Q: The last residue of the archaeal sulfur reduction protein DsrE is a phenylalanine, sitting in a strand that an 89-residue minibinder is modelled to pair with. The DsrE target reads: MTKKIIVIVTQPPYGKEEAYGAIPLASAQTAVDNEAEVIFVSGGVHSVVKGQQTGYGSPAVWKKDVPSIENEIKEHLDIVNFYVVDSYLKKRGISDNEIIEGVKKITLSNLTDKILESDVTLVF

The starting binder reads: MSLFEKAYEKFSNEEIREIFKLIMKAIGEMSDKRPKGETFVLSSGSLFSTMMEIIVNAKSPKEAADKVIDLFLKEAERYEKELEEEENQ

Predicted starting complex, target first:
Amino acid sequence: MTKKIIVIVTQPPYGKEEAYGAIPLASAQTAVDNEAEVIFVSGGVHSVVKGQQTGYGSPAVWKKDVPSIENEIKEHLDIVNFYVVDSYLKKRGISDNEIIEGVKKITLSNLTDKILESDVTLVF
Amino acid sequence: MSLFEKAYEKFSNEEIREIFKLIMKAIGEMSDKRPKGETFVLSSGSLFSTMMEIIVNAKSPKEAADKVIDLFLKEAERYEKELEEEENQ
């Protein structure tokens, strides 16, 4: 049976593993025929900004096998629906041309509807 | 090195995906006994770090998934008990 598990990302991508890990966790649902949605709110909206430097702390030594949050989004655009809540973008002065292509803007009311329609909501 | 990086050293990318797949399948199945729209709250860094610690220390992808699923079940039960206690105060 198809389930919808939505993942809400609240934490900023700067030096935190939660935002980084949420995307591969959410995307794994498609391998079991679940619907995957990731919604960025609050501090999490920074993850959808093009050109973000998201290293863990001051200068992160990245292994080649652990991609950036921006790359994780881009790599999963065809199988995961990514959304960002517009009011948080406005409060942070993030314009439409700064957002990774393929991420869809929604309102706070749309977010509420998605939560109520989901089978499970996970908050990171 | 972070726990996230340690997990990717221990398991292949495919094994990590298998772990996450099993976890998410089980979480979806738990919803069969719950009202639609119920929220499992993965609070900030501590619960996520515990999940990753389990994965790093597991013998296999299946063991990792089974233990993380148990963690999520216990956290959901604990959270619901806290809400009930607040309502009674």

How do they fit together?

A: The binder's first two helices lie against the target's helical surface, its strand runs along target Thr121 to Val123, and its third helix meets that terminal Phe124. All structures and outcomes here are model predictions, untested by experiment.

Q: Would the binder swaps p.Leu3Gln and p.Glu38Asn strengthen its grip?

A: No, predicted binding stays roughly where it was, so the start remains the current lead. Binder position 3 only grazes target Glu17 either way. Position 38 hydrogen-bonds to target Thr121 through its backbone, which Asn does as readily as Glu.

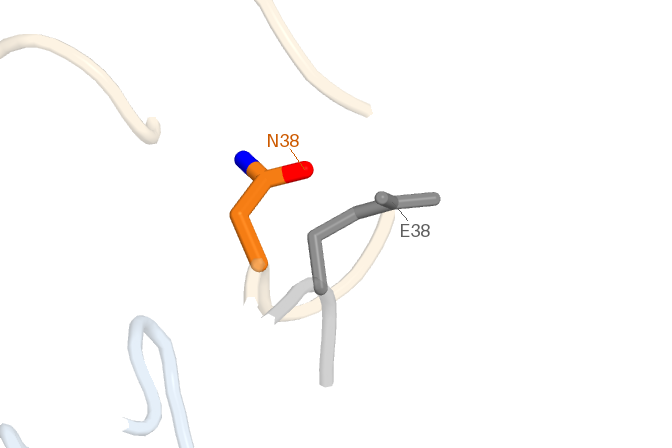
The p.Glu38Asn swap, old side chain gray and new orange; target residues, blue in these close-ups, are too distant to appear. These views use one predicted model apiece and draw its polar contacts as dashes; a bond that most other predictions lack is treated as absent in the text.

Q: Is the p.Lys21Ala design a weaker or stronger partner?

A: Stronger, the model suggests, and it becomes the current lead. In the binder's second helix, Lys21 rests against target Ala31 and Val32, whereas Ala21 meets Ala28. Binder Arg17 also reaches target Ala28, and binder Thr39 gains contact with target Ile115. Removing a long, charged side chain may let the helix settle against this nonpolar patch.

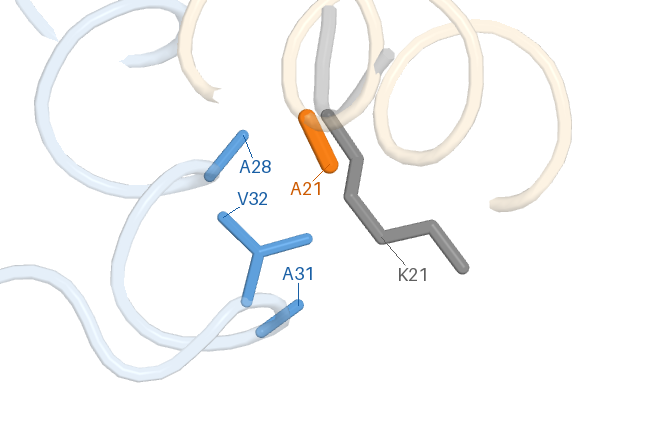
The p.Lys21Ala swap with target Ala28, Ala31 and Val32.

Q: What is the net effect of p.Leu42Ile?

A: None is predicted, so the lead stays. Either residue in the binder's strand makes backbone hydrogen bonds to target Thr121 and Val123 and touches Leu122. Nearby backbone bonds from binder Thr39 and Phe40 disappear, at no evident cost.

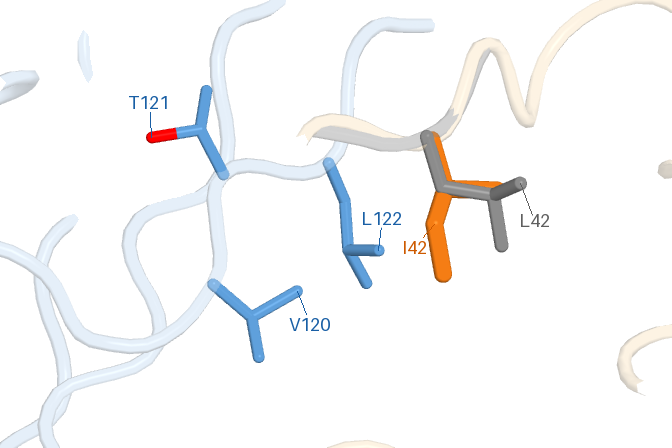
The p.Leu42Ile swap with target Val120, Thr121 and Leu122.

Q: Rank p.Phe20Met against the current lead: which binds more strongly?

A: The lead, by prediction. Met20, in the second helix, still touches target Pro24 and Leu25, but binder Arg17 and Ala21 lose target Ala28. A flexible chain probably supports this region less well than a broad, rigid ring.

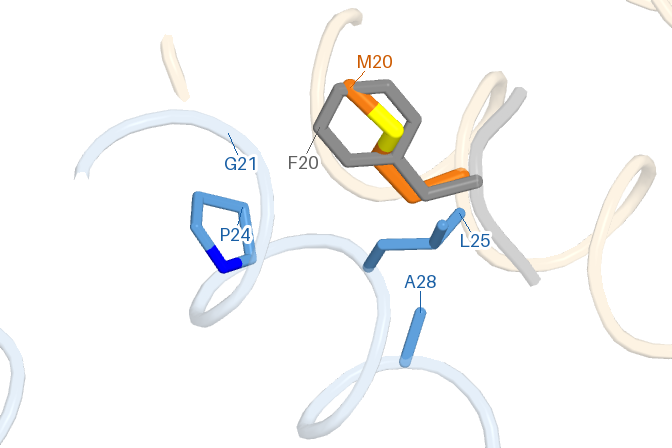
The p.Phe20Met swap with target Gly21, Pro24, Leu25 and Ala28.

Q: Should I prioritize p.Met24Ile?

A: There is no particular reason to; expected binding is unchanged, and Met stays. Binder Met24 reaches target Ile5, Leu25, Gln29 and Leu122, while the shorter Ile keeps only Leu25 and Gln29. Staying hydrophobic may matter more here than reaching every neighbor.

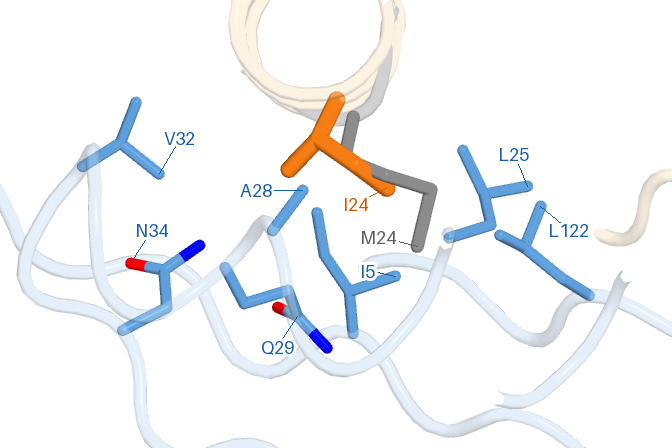
The p.Met24Ile swap with target residues including Ile5, Leu25, Gln29 and Leu122.

Q: Would p.Phe20Gln tighten the hold on the target?

A: No, it is predicted to weaken it greatly. The model finds no reliable placement for this binder, so new contacts cannot be described. A polar amide is presumably a poor substitute for the ring covering target Pro24 and Leu25.

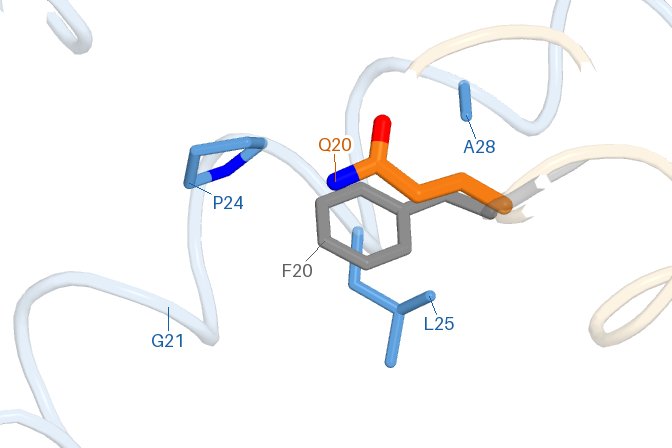
The p.Phe20Gln swap with target Gly21, Pro24, Leu25 and Ala28.

Q: Does combining p.Gly28Ala with p.Phe48Tyr make a weaker or stronger partner?

A: Weaker, in the prediction. Binder Gly28 skims target Lys3, Ile5 and Val120; Ala presses against Lys3, and binder Ser31 loses its hydrogen bond to that lysine. In the third helix, Tyr48 keeps Phe's contacts with target Glu17, Glu18, Gly21 and Phe124. Either the added methyl or the added hydroxyl could be responsible.

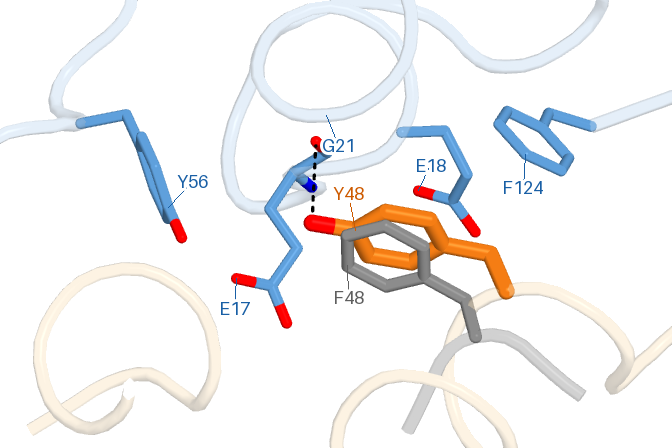
The p.Phe48Tyr swap with target Glu17, Glu18, Gly21, Tyr56 and Phe124.

Q: What is the net effect of p.Glu5Trp with p.Phe20Ile?

A: A large net loss in computed binding. In the first helix, Glu5 hardly reaches target Lys63, while Trp5 lies against Tyr20, Tyr56 and Val66. Ile20 keeps target Pro24 and Leu25 and adds Ala28, but neighboring binder residues lose their hold on Ala28 and Val32. Losing the ring fits the earlier results at position 20, though Trp5 may contribute.

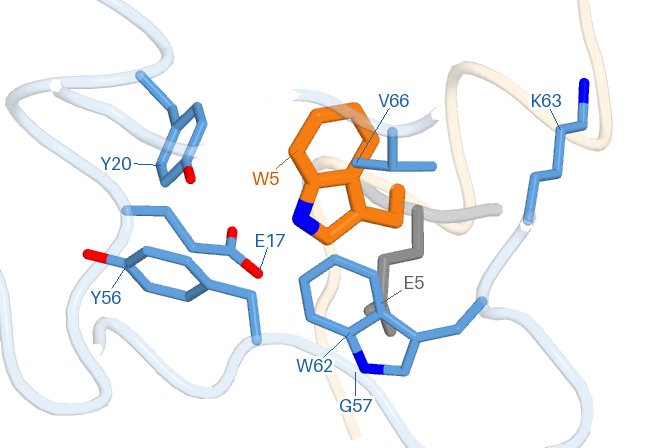
The p.Glu5Trp swap with target residues including Tyr20, Tyr56, Trp62, Lys63 and Val66.

Q: How does p.Phe4Leu with p.Met24Trp rank against the current lead?

A: The lead is predicted to bind far more strongly. The variant has no trustworthy modelled position. Leu4 removes a ring that lies against target Glu17, Tyr20 and Gly21, while Trp24 may be too bulky for the space between target Ile5, Leu25 and Leu122. Their effects cannot be separated.

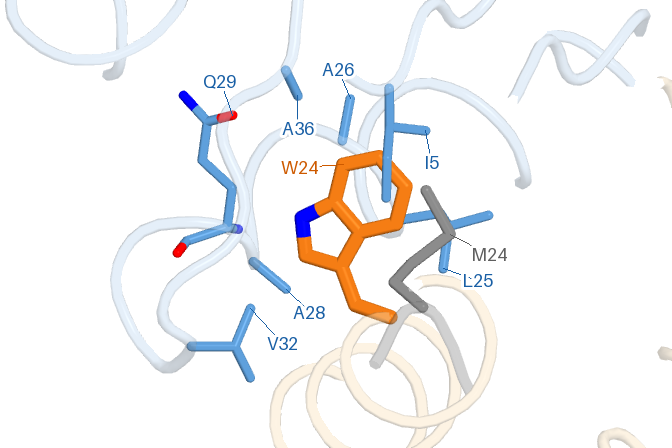
The p.Met24Trp swap with target residues including Ile5, Leu25, Ala28 and Gln29.

Q: Should I prioritize p.Phe20Val with p.Ala21Ser?

A: No, expected binding falls sharply. Again the model cannot place the binder with confidence. Val offers less surface to target Pro24 and Leu25, and Ser puts a hydroxyl where binder Ala21 meets target Ala28. Either could hurt, although every replacement of Phe20 so far accompanies a loss.

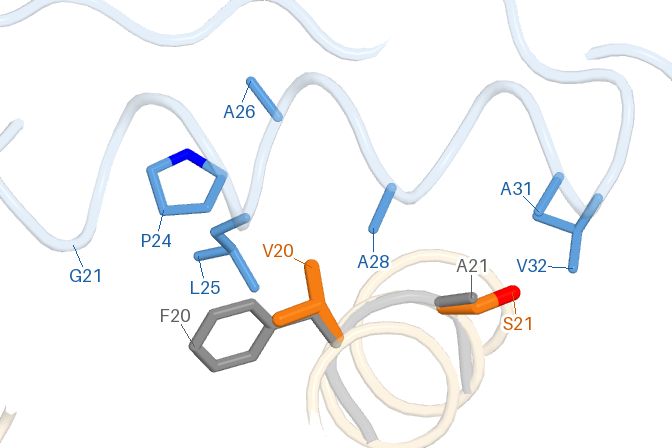
The p.Phe20Val and p.Ala21Ser swaps, overlaid on the earlier design's pose, with target residues including Pro24, Leu25 and Ala28.

Q: Would p.Ser2Lys with p.Lys25Tyr strengthen the grip?

A: No, the modelled grip weakens. Near the binder's amino terminus, Ser2 sits against target Glu17, but Lys only brushes it despite their opposite charges. Tyr25 touches target Val32 just as Lys does. Farther along, binder Ser31 loses target Lys3 and Asp119, which may matter, but neither swap can be singled out.

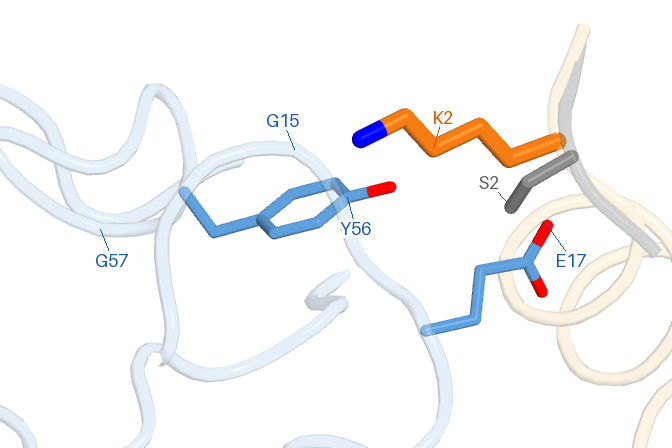
The p.Ser2Lys swap with target Gly15, Glu17, Tyr56 and Gly57.

Q: Is the design with p.Glu9Leu and p.Met24Lys a weaker or stronger partner?

A: Weaker, the model suggests. Binder position 9 has no lasting target contact with either residue. Lys24 keeps target Leu25 but gives up Ile5, Gln29 and Leu122, instead hydrogen-bonding to the backbone of Ala26 and Ala28. A charge in this largely nonpolar pocket is the likelier cause, though it is not isolated.

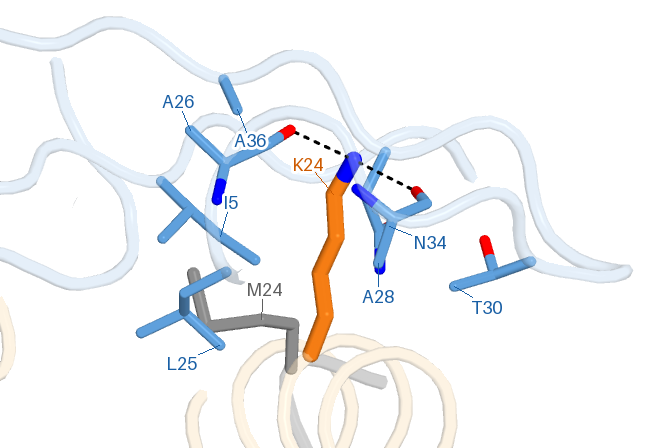
The p.Met24Lys swap with target residues including Ile5, Leu25, Ala26 and Ala28.

Q: What is the net effect of p.Glu5Met with p.Phe40Leu?

A: A predicted net gain, and this design becomes the current lead. Where Glu5 only grazes target Lys63, Met5 lies against Trp62, a natural pairing of sulfur and aromatic ring. In the strand, Leu40 preserves Phe's backbone bonds to target Asp119 and Thr121 and its contact with Val120. The new tryptophan contact is a plausible explanation, but the credit belongs to the pair.

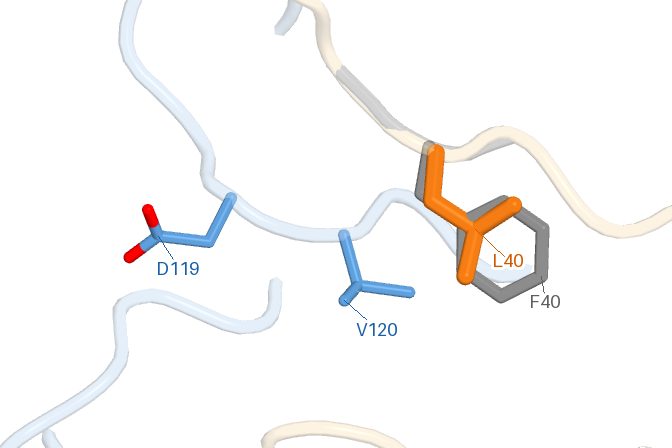
The p.Phe40Leu swap with target Asp119 and Val120.

Q: Rank p.Leu3Trp against the current lead: which binds more strongly?

A: Neither; they look equivalent in the model, so Leu stays. Binder Leu3 bonds to target Glu17 through its backbone, while Trp3 makes no persistent contact. This side chain seems to contribute little, consistent with the earlier Gln design.

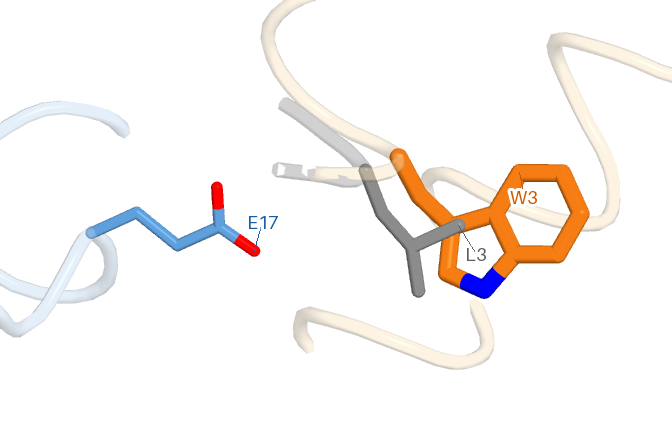
The p.Leu3Trp swap with target Glu17.

Q: Should I prioritize p.Arg17Met with p.Ser44Ala?

A: Yes, predicted binding rises, making this the current lead. In the second helix, Met17 keeps Arg's contact with target Ala28 but drops its hydrogen bonds to Thr30 and the Ser27 backbone. Ala44, like Ser, bonds backbone to backbone with target Val123 and touches Phe124. No new contact explains the gain; both swaps reduce polarity beside nonpolar target residues, and either may help.

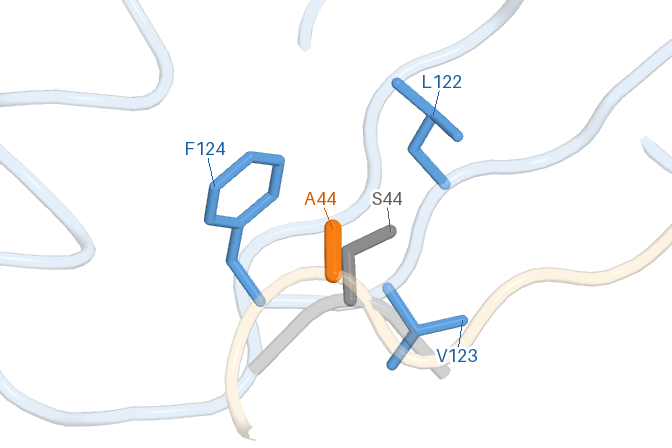
The p.Ser44Ala swap with target Leu122, Val123 and Phe124.

Q: Would p.Phe4Ile with p.Met24Glu strengthen the grip?

A: No, the prediction is a much weaker grip. Ile4 keeps target Glu17 and Tyr20 and adds Val66, but loses Gly21, Pro24 and the backbone bond to Glu17. Glu24 hydrogen-bonds to target Asn34 and the Gln29 backbone but loses Leu122, and binder Phe48 parts from target Phe124. Both the missing ring and a carboxylate beside target Ile5 and Leu25 could be costly.

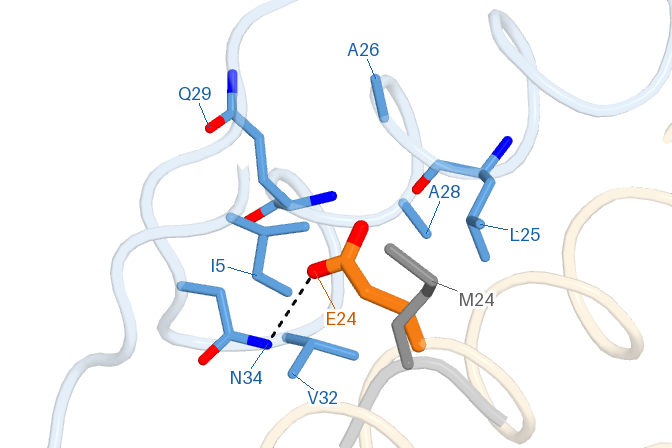
The p.Met24Glu swap with target residues including Ile5, Leu25, Gln29 and Asn34.

Q: Which design comes out best overall?

A: The one carrying p.Glu5Met, p.Arg17Met, p.Lys21Ala, p.Phe40Leu and p.Ser44Ala. It is predicted to bind far better than the start, with a confidently modelled interface. Its sequence is: MSLFMKAYEKFSNEEIMEIFALIMKAIGEMSDKRPKGETLVLSAGSLFSTMMEIIVNAKSPKEAADKVIDLFLKEAERYEKELEEEENQ

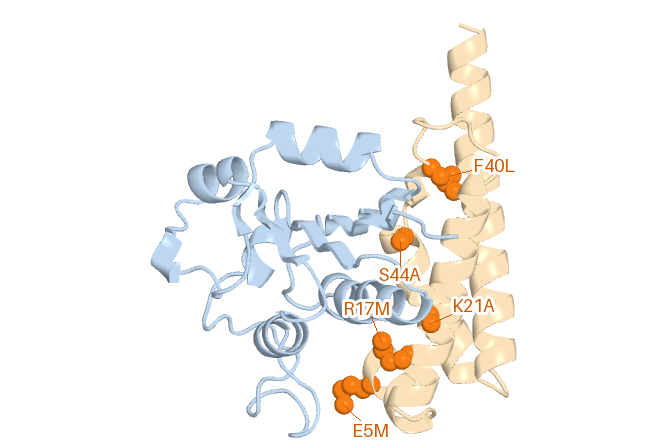
The whole final complex, with the target pale blue, the binder pale orange and the changed side chains as orange spheres.

Q: What does this target want from a binder?

A: The predictions favor a hydrophobic face beside a paired strand. The clearest preference is for binder Phe20 over target Pro24 and Leu25, with a small Ala at 21 and Met or Ile at 24. Binder Phe4, against target Tyr20 and Gly21, and Phe48, against target Phe124, look worth keeping, though they change only in paired swaps. Binder positions 40, 42 and 44 supply backbone bonds along target Asp119 to Val123 and suit Leu, Leu or Ile, and Ala respectively. Binder Met5 near target Trp62 and Met17 near target Ala28 each belong to a favorable pair, while positions 3 and 38 appear tolerant.

The predictions argue against replacing Phe20 with a polar or aliphatic residue and, less certainly, against charge or great bulk at 24. New hydrogen bonds there do not appear to repay the loss of nonpolar contact.